Interviewer: The starting design is a 64-residue minibinder: FMMAYRAMKKYFNKHGPRMPQANLEMMIDIIKSLIANTGDERLKRRLKRLLKRVEAQLAKLLAQ

Its target is a bacterial YdhG-like domain-containing protein: MNSAKRPKNISEYINSAPKQAQKKLREMRATVRSAAPKAREEIKWSMPAFSGRRILVMFAVFKKHIGFYPTPSAVRAFAKELKKYSYARGSIQFPLDKPLPKSLVKKITVFRVRESNEQDKKWRP

Predicted starting complex, target first:
């Protein structure tokens, strides 16, 4: 990243990213937005975040991939679908030189929205 | 990467005891990604120190 200043929003983050990554970052943003339309789009820790009462998902660009951070619980829930990707306990790598798996990104994001809503539901009438 | 490190350190210093589990876990996973993707040894050492701090806070939260 060649920016001397912290991005103030996701648009600035994407615009300061390497040119060859910008289209896929826009695809990622649009995909997450479609799955979490009520989420606040913001910058957390100098990276894109989609948040409700808590952070739902984050993503960031690296030299050859987008890193996606939907929490360890989401990675565990989708482990079978993630076999062909590099992933760790709570991170998934989407290569920049391959199509973004939009359906999978949507499903993971919907899972996080649902999980977060259930955690917000407490003993209430 | 240095910007992300500074932002995470500042945020954790200010909010660490009040961070929910999901936020701590995301910070840990992001720090691990940054460590794996930087060739800057000074930054890597700083990230490893921050990682230990965030992991300790998560462990403290889970022990409650």

How does the binder sit?

Designer: Its second helix lies across the target's I55, M58, F62 and Y69, while side chains from its first two helices surround the target's W45. All structures and binding changes here are computed predictions, not laboratory measurements.

Interviewer: The binder's M26, in the second helix, touches the target's W45, I55, L56, M58 and T71. Should M26K be avoided?

Designer: Yes, predicted binding drops. Lysine keeps target I55 and M58 and hydrogen-bonds to T71, but sits near positive R112. This largely hydrophobic site probably disfavors the charge.

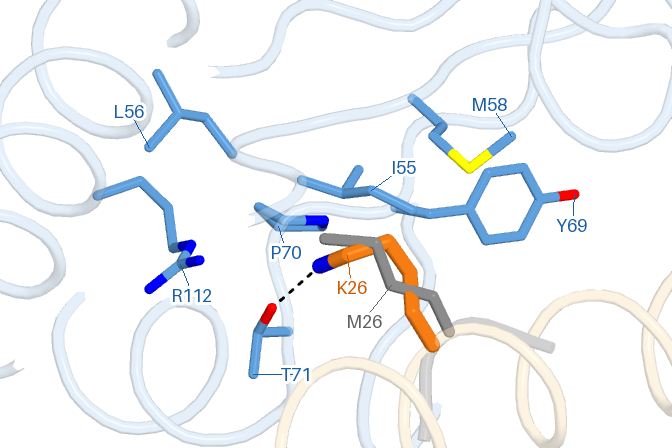
M26K near target I55, M58, T71 and R112, with the old side chain gray, the new one orange and target residues blue. Here and below, any dashes link polar atoms that lie close in one sampled model; a bond that most other predictions lack is treated as absent in the text.

Interviewer: Does M26F, at the same site, leave binding unchanged?

Designer: Yes, essentially, in the prediction. The ring meets target W45, I55, V57, M58, Y69 and T71, apparently an even hydrophobic trade. Only improvements carry forward, so methionine stays.

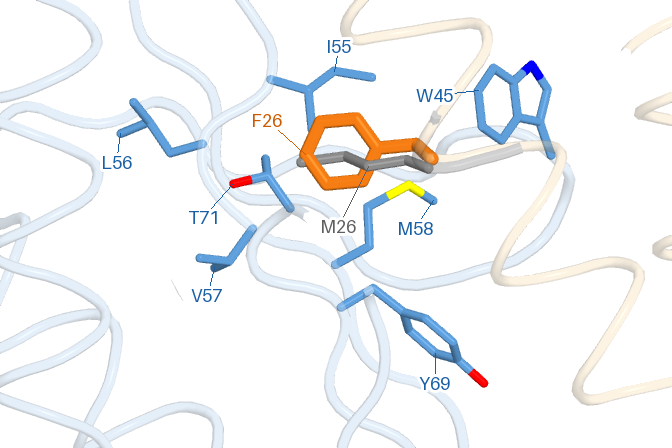
M26F among target W45, I55, M58 and Y69.

Interviewer: Binder N23 rests against target I55. Does N23I reduce binding?

Designer: No, predicted binding holds. Isoleucine also reaches target W45, without evident benefit.

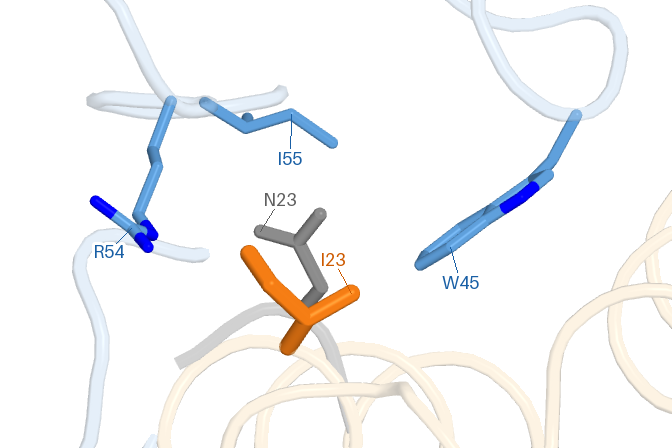
N23I beside target W45 and I55.

Interviewer: Binder I28 grazes target R89. Should I28R be avoided?

Designer: Not necessarily; it's predicted to be neutral. The two arginines bring like charges together, but may be flexible enough to cope.

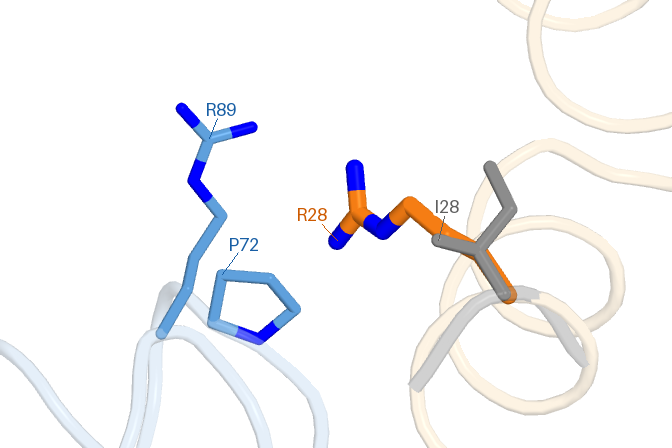
I28R near target P72 and R89.

Interviewer: Binder D29 forms a salt bridge with target R89 and touches G90. Does D29A leave binding unchanged?

Designer: No, predicted binding goes up, making this the best design so far. Alanine loses the bridge but fits against target Y69 and G90, and binder K32 no longer sits near the like-charged target R89. A small nonpolar group probably suits this spot better than a carboxylate, which is costly to pull from water.

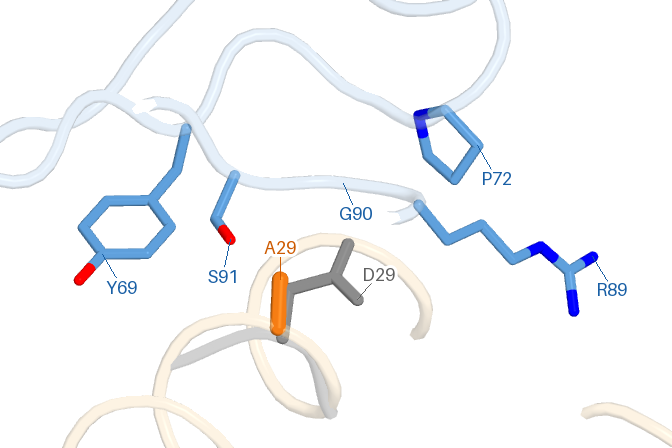
D29A beside target Y69, R89 and G90.

Interviewer: The next step builds on D29A. Binder A4, early in the first helix, only brushes target W45, S46 and M47. Does A4P reduce binding?

Designer: No, it increases predicted binding and is kept. Proline settles against target M47, binder N23 gains a hydrogen bond to the target's I55 backbone, and binder M26 reaches target V57. Proline is often tolerated at a helix's start, where its rigidity may steady the fit.

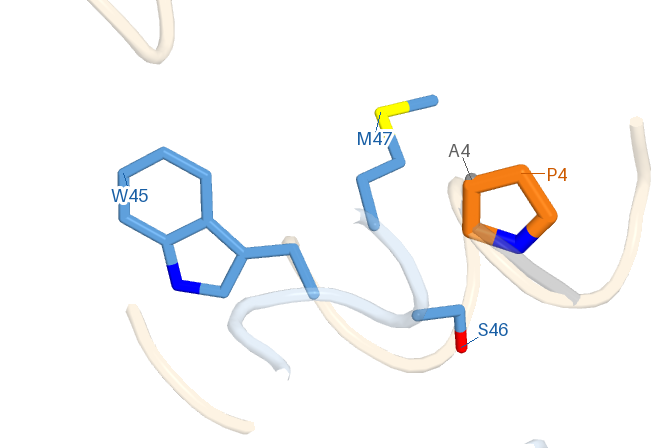
A4P beside target W45, S46 and M47.

Interviewer: Binder P20, in a loop, skims target R54. With D29A+A4P in place, should P20R be avoided?

Designer: Not necessarily; the computed effect is neutral. Arginine lies against target R54 despite their like charges. The new backbone hydrogen bond disappears, as do contacts from binder M19 to target W45 and binder M26 to target V57.

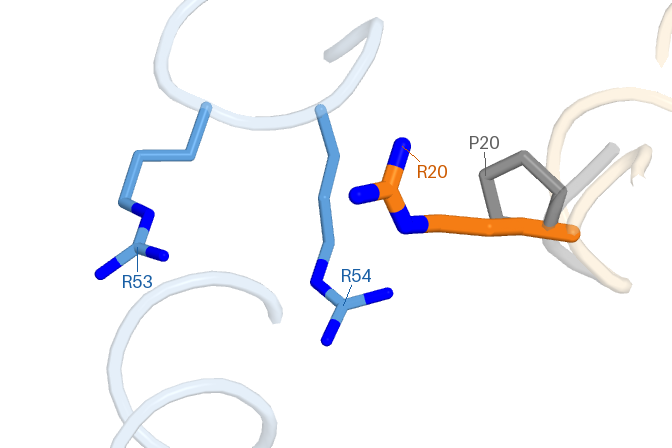
P20R near target R53 and R54.

Interviewer: Does P20A instead leave binding unchanged?

Designer: Yes, as modelled. Alanine makes no lasting target contact, and the same interactions disappear, suggesting they aren't essential.

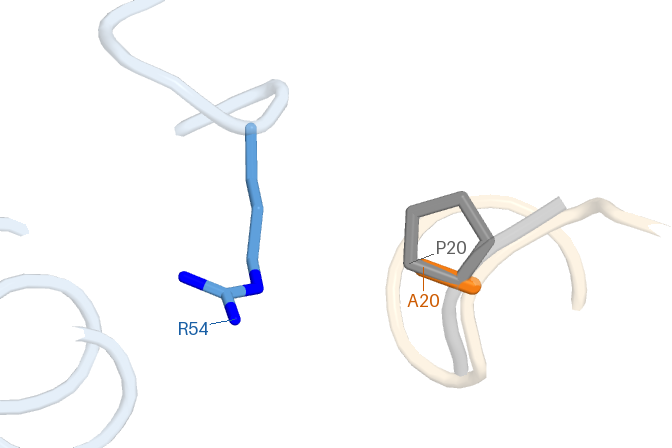
P20A near target R54.

Interviewer: The binder's R6, in the first helix, has no stable partner on the target. Does R6P reduce binding?

Designer: No, binding is expected to hold. Proline just brushes the target's own R6, while binder F1 and S33 lose touch with target F62 at no apparent cost.

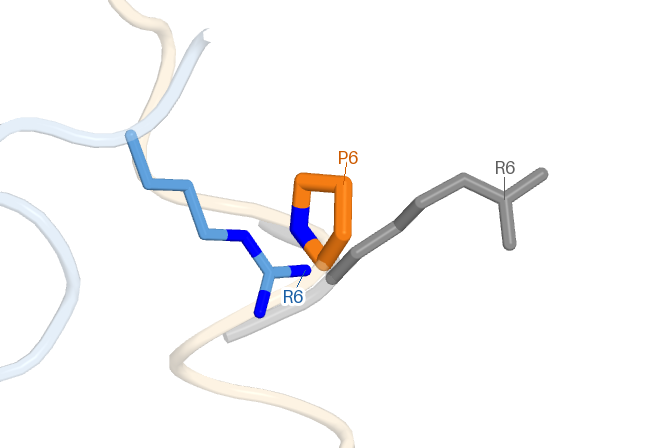
Binder R6P near the target's R6.

Interviewer: Binder I30 nestles among target W45, M47, M58 and Y69. Should I30W be avoided?

Designer: Not necessarily; predicted binding is similar. Tryptophan hydrogen-bonds to the target's W45 backbone and reaches A60 and F62, but loses M58. Binder L34 also loses target F62, so gains and losses may cancel.

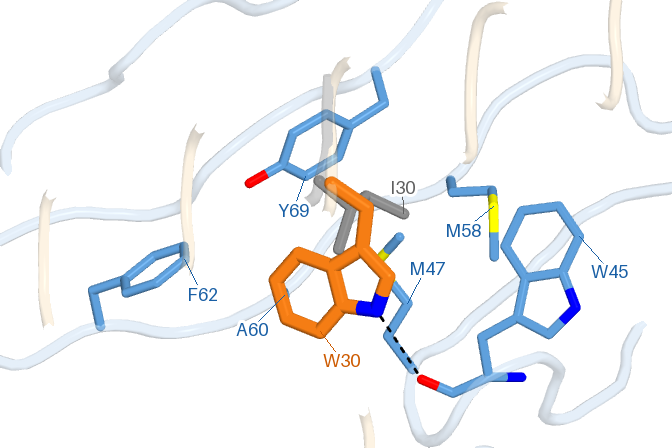
I30W among target W45, M47, F62 and Y69.

Interviewer: In the best design so far, M26 touches target I55, L56, V57, M58 and T71. Does M26I leave binding unchanged?

Designer: No, predicted binding rises, and the substitution is kept. Isoleucine contacts target I55, M58, Y69 and T71, while binder P20 and A22 settle against target R54. Since phenylalanine is neutral, albeit in the starting design, the gain may reflect isoleucine's compact, branched shape as well as its hydrophobicity.

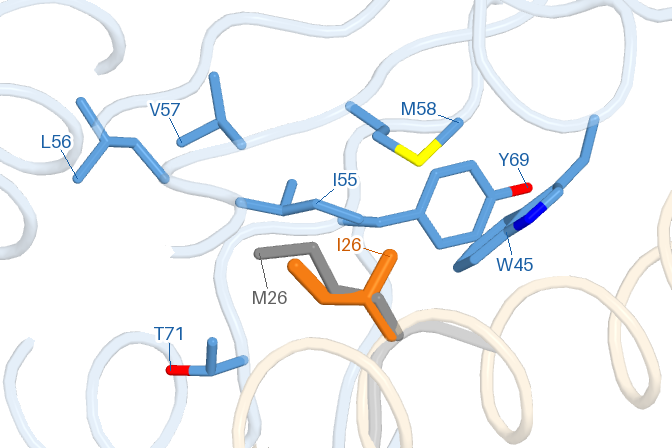
M26I among target I55, M58, Y69 and T71.

Interviewer: The design now carries D29A+A4P+M26I. Its Y11, in the first helix, leans on target W45. Does Y11W reduce binding?

Designer: No, computed binding holds. The larger ring meets the same residue and finds no new partner.

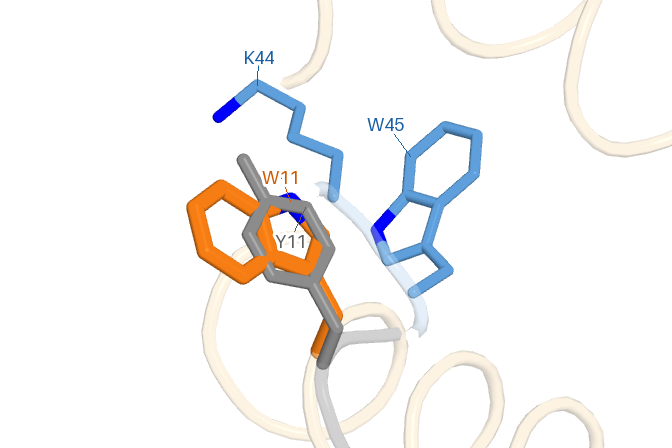
Y11W near target K44 and W45.

Interviewer: Binder A7, a turn earlier, also touches target W45. Should A7N be avoided?

Designer: Not necessarily; it's modelled as neutral. Asparagine keeps that contact and hydrogen-bonds to target S46, but binder M3 loses target K5, R6 and S46, perhaps offsetting the bond.

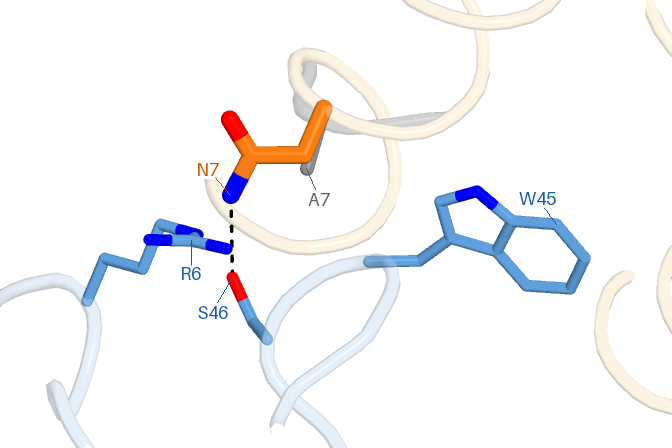
A7N beside target W45 and S46.

Interviewer: Binder E25, in the second helix, lies against target P72. Does E25D leave binding unchanged?

Designer: Yes, the prediction is about the same. Aspartate keeps that contact and adds a salt bridge to target R89. Such bridges often yield little when water competes for the charges.

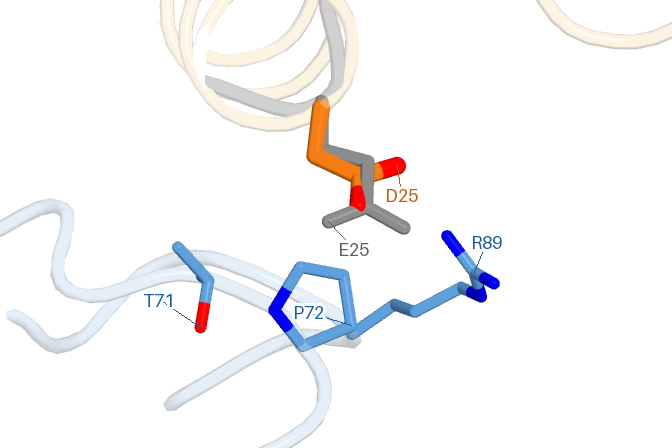
E25D beside target P72 and R89.

Interviewer: Further along, binder L34 contacts target M47 and F62. Does L34F reduce binding?

Designer: No, predicted binding holds. Phenylalanine meets the same pair, so leucine seems to cover them adequately.

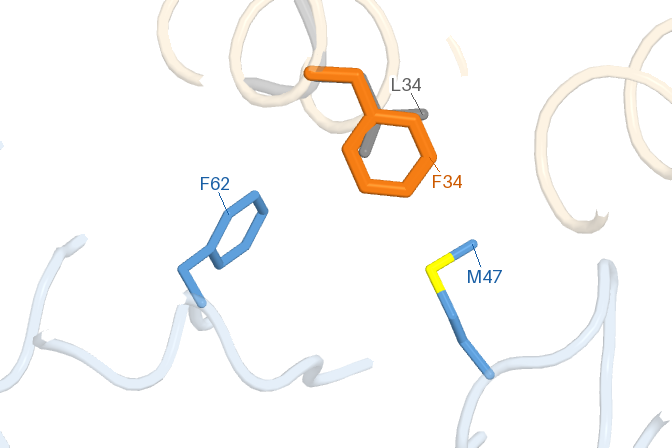
L34F beside target M47 and F62.

Interviewer: Binder M3, in the first helix, touches target K5, R6 and S46. Should M3Y be avoided?

Designer: Not necessarily; the expected effect is neutral. Tyrosine keeps target K5 and R6 but loses S46. These loop contacts may not demand a precise shape.

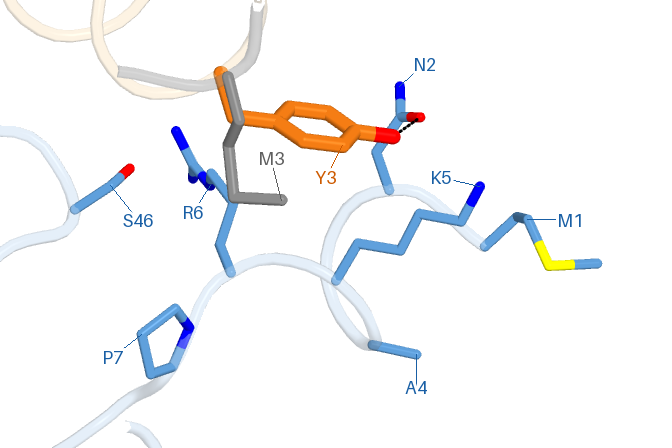
M3Y near target K5, R6 and S46.

Interviewer: Back at binder I30, amid target W45, M47, M58 and Y69, does I30M leave binding unchanged?

Designer: Yes, as computed. Methionine keeps the same partners, consistent with a site that accepts several hydrophobic shapes.

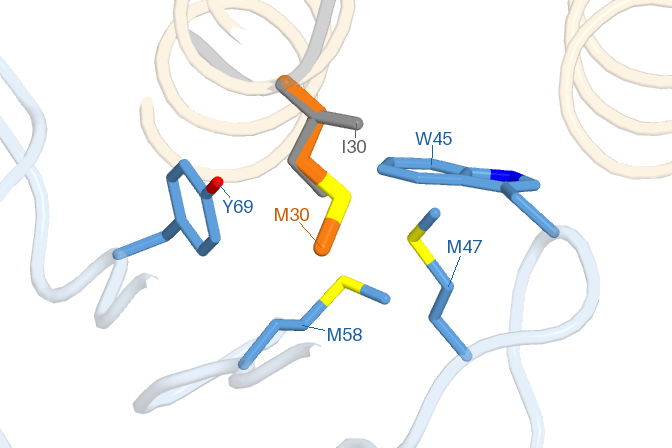
I30M among target W45, M47, M58 and Y69.

Interviewer: Does Y11R, replacing the binder's ring against target W45, reduce binding?

Designer: No, predicted binding holds, although arginine hardly reaches that tryptophan. An aromatic residue seems optional here.

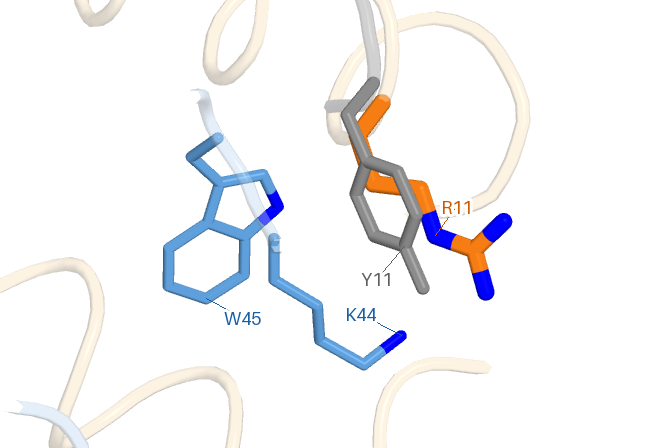
Y11R near target K44 and W45.

Interviewer: Binder N37, in the second helix, rests on target F62. Should N37V be avoided?

Designer: Not necessarily; it's neutral in the prediction. Valine keeps the contact, and its greater hydrophobicity brings no evident gain.

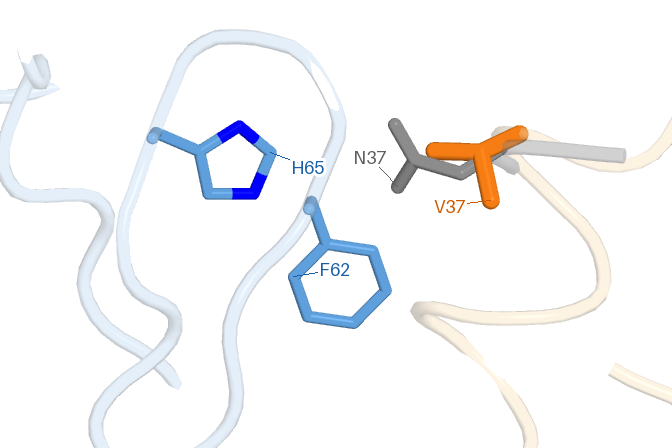
N37V near target F62 and H65.

Interviewer: Which design ranks highest overall?

Designer: The one carrying A4P+M26I+D29A, which is predicted to bind far better than the start, with a confidently modelled interface: FMMPYRAMKKYFNKHGPRMPQANLEIMIAIIKSLIANTGDERLKRRLKRLLKRVEAQLAKLLAQ

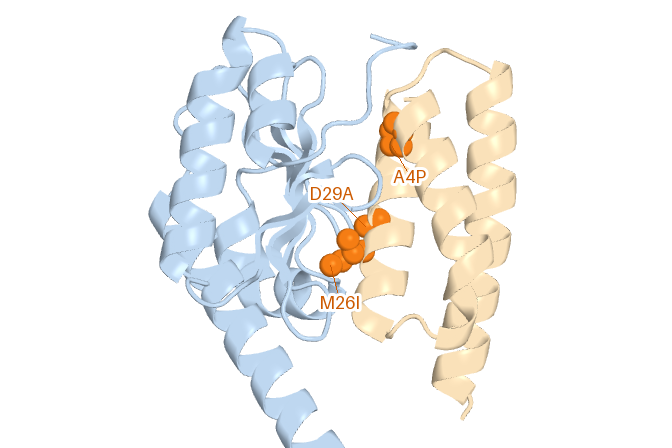
The whole final complex, with the target pale blue, the binder pale orange and the side chains of A4P+M26I+D29A as orange spheres.

Interviewer: What does this target want from a binder?

Designer: The predictions favor a snug, largely hydrophobic face. Binder I26, A29 and I30 cover the patch around target I55, M58 and Y69. Binder A7, M8, Y11, M19 and M27 surround target W45, and binder F1, S33, L34 and N37 meet target F62. Binder N23 and S33 add hydrogen bonds to the target's I55 backbone and Y69, respectively.

On the binder, they favor branched, nonpolar isoleucine at 26, small, uncharged alanine at 29 and proline at 4. Positions 30 and 34 accept other hydrophobic side chains, while 11 and 20 tolerate quite different chemistry. They argue against lysine at 26 and aspartate at 29, and against assuming that a bigger ring, an extra hydrogen bond or a salt bridge will strengthen binding.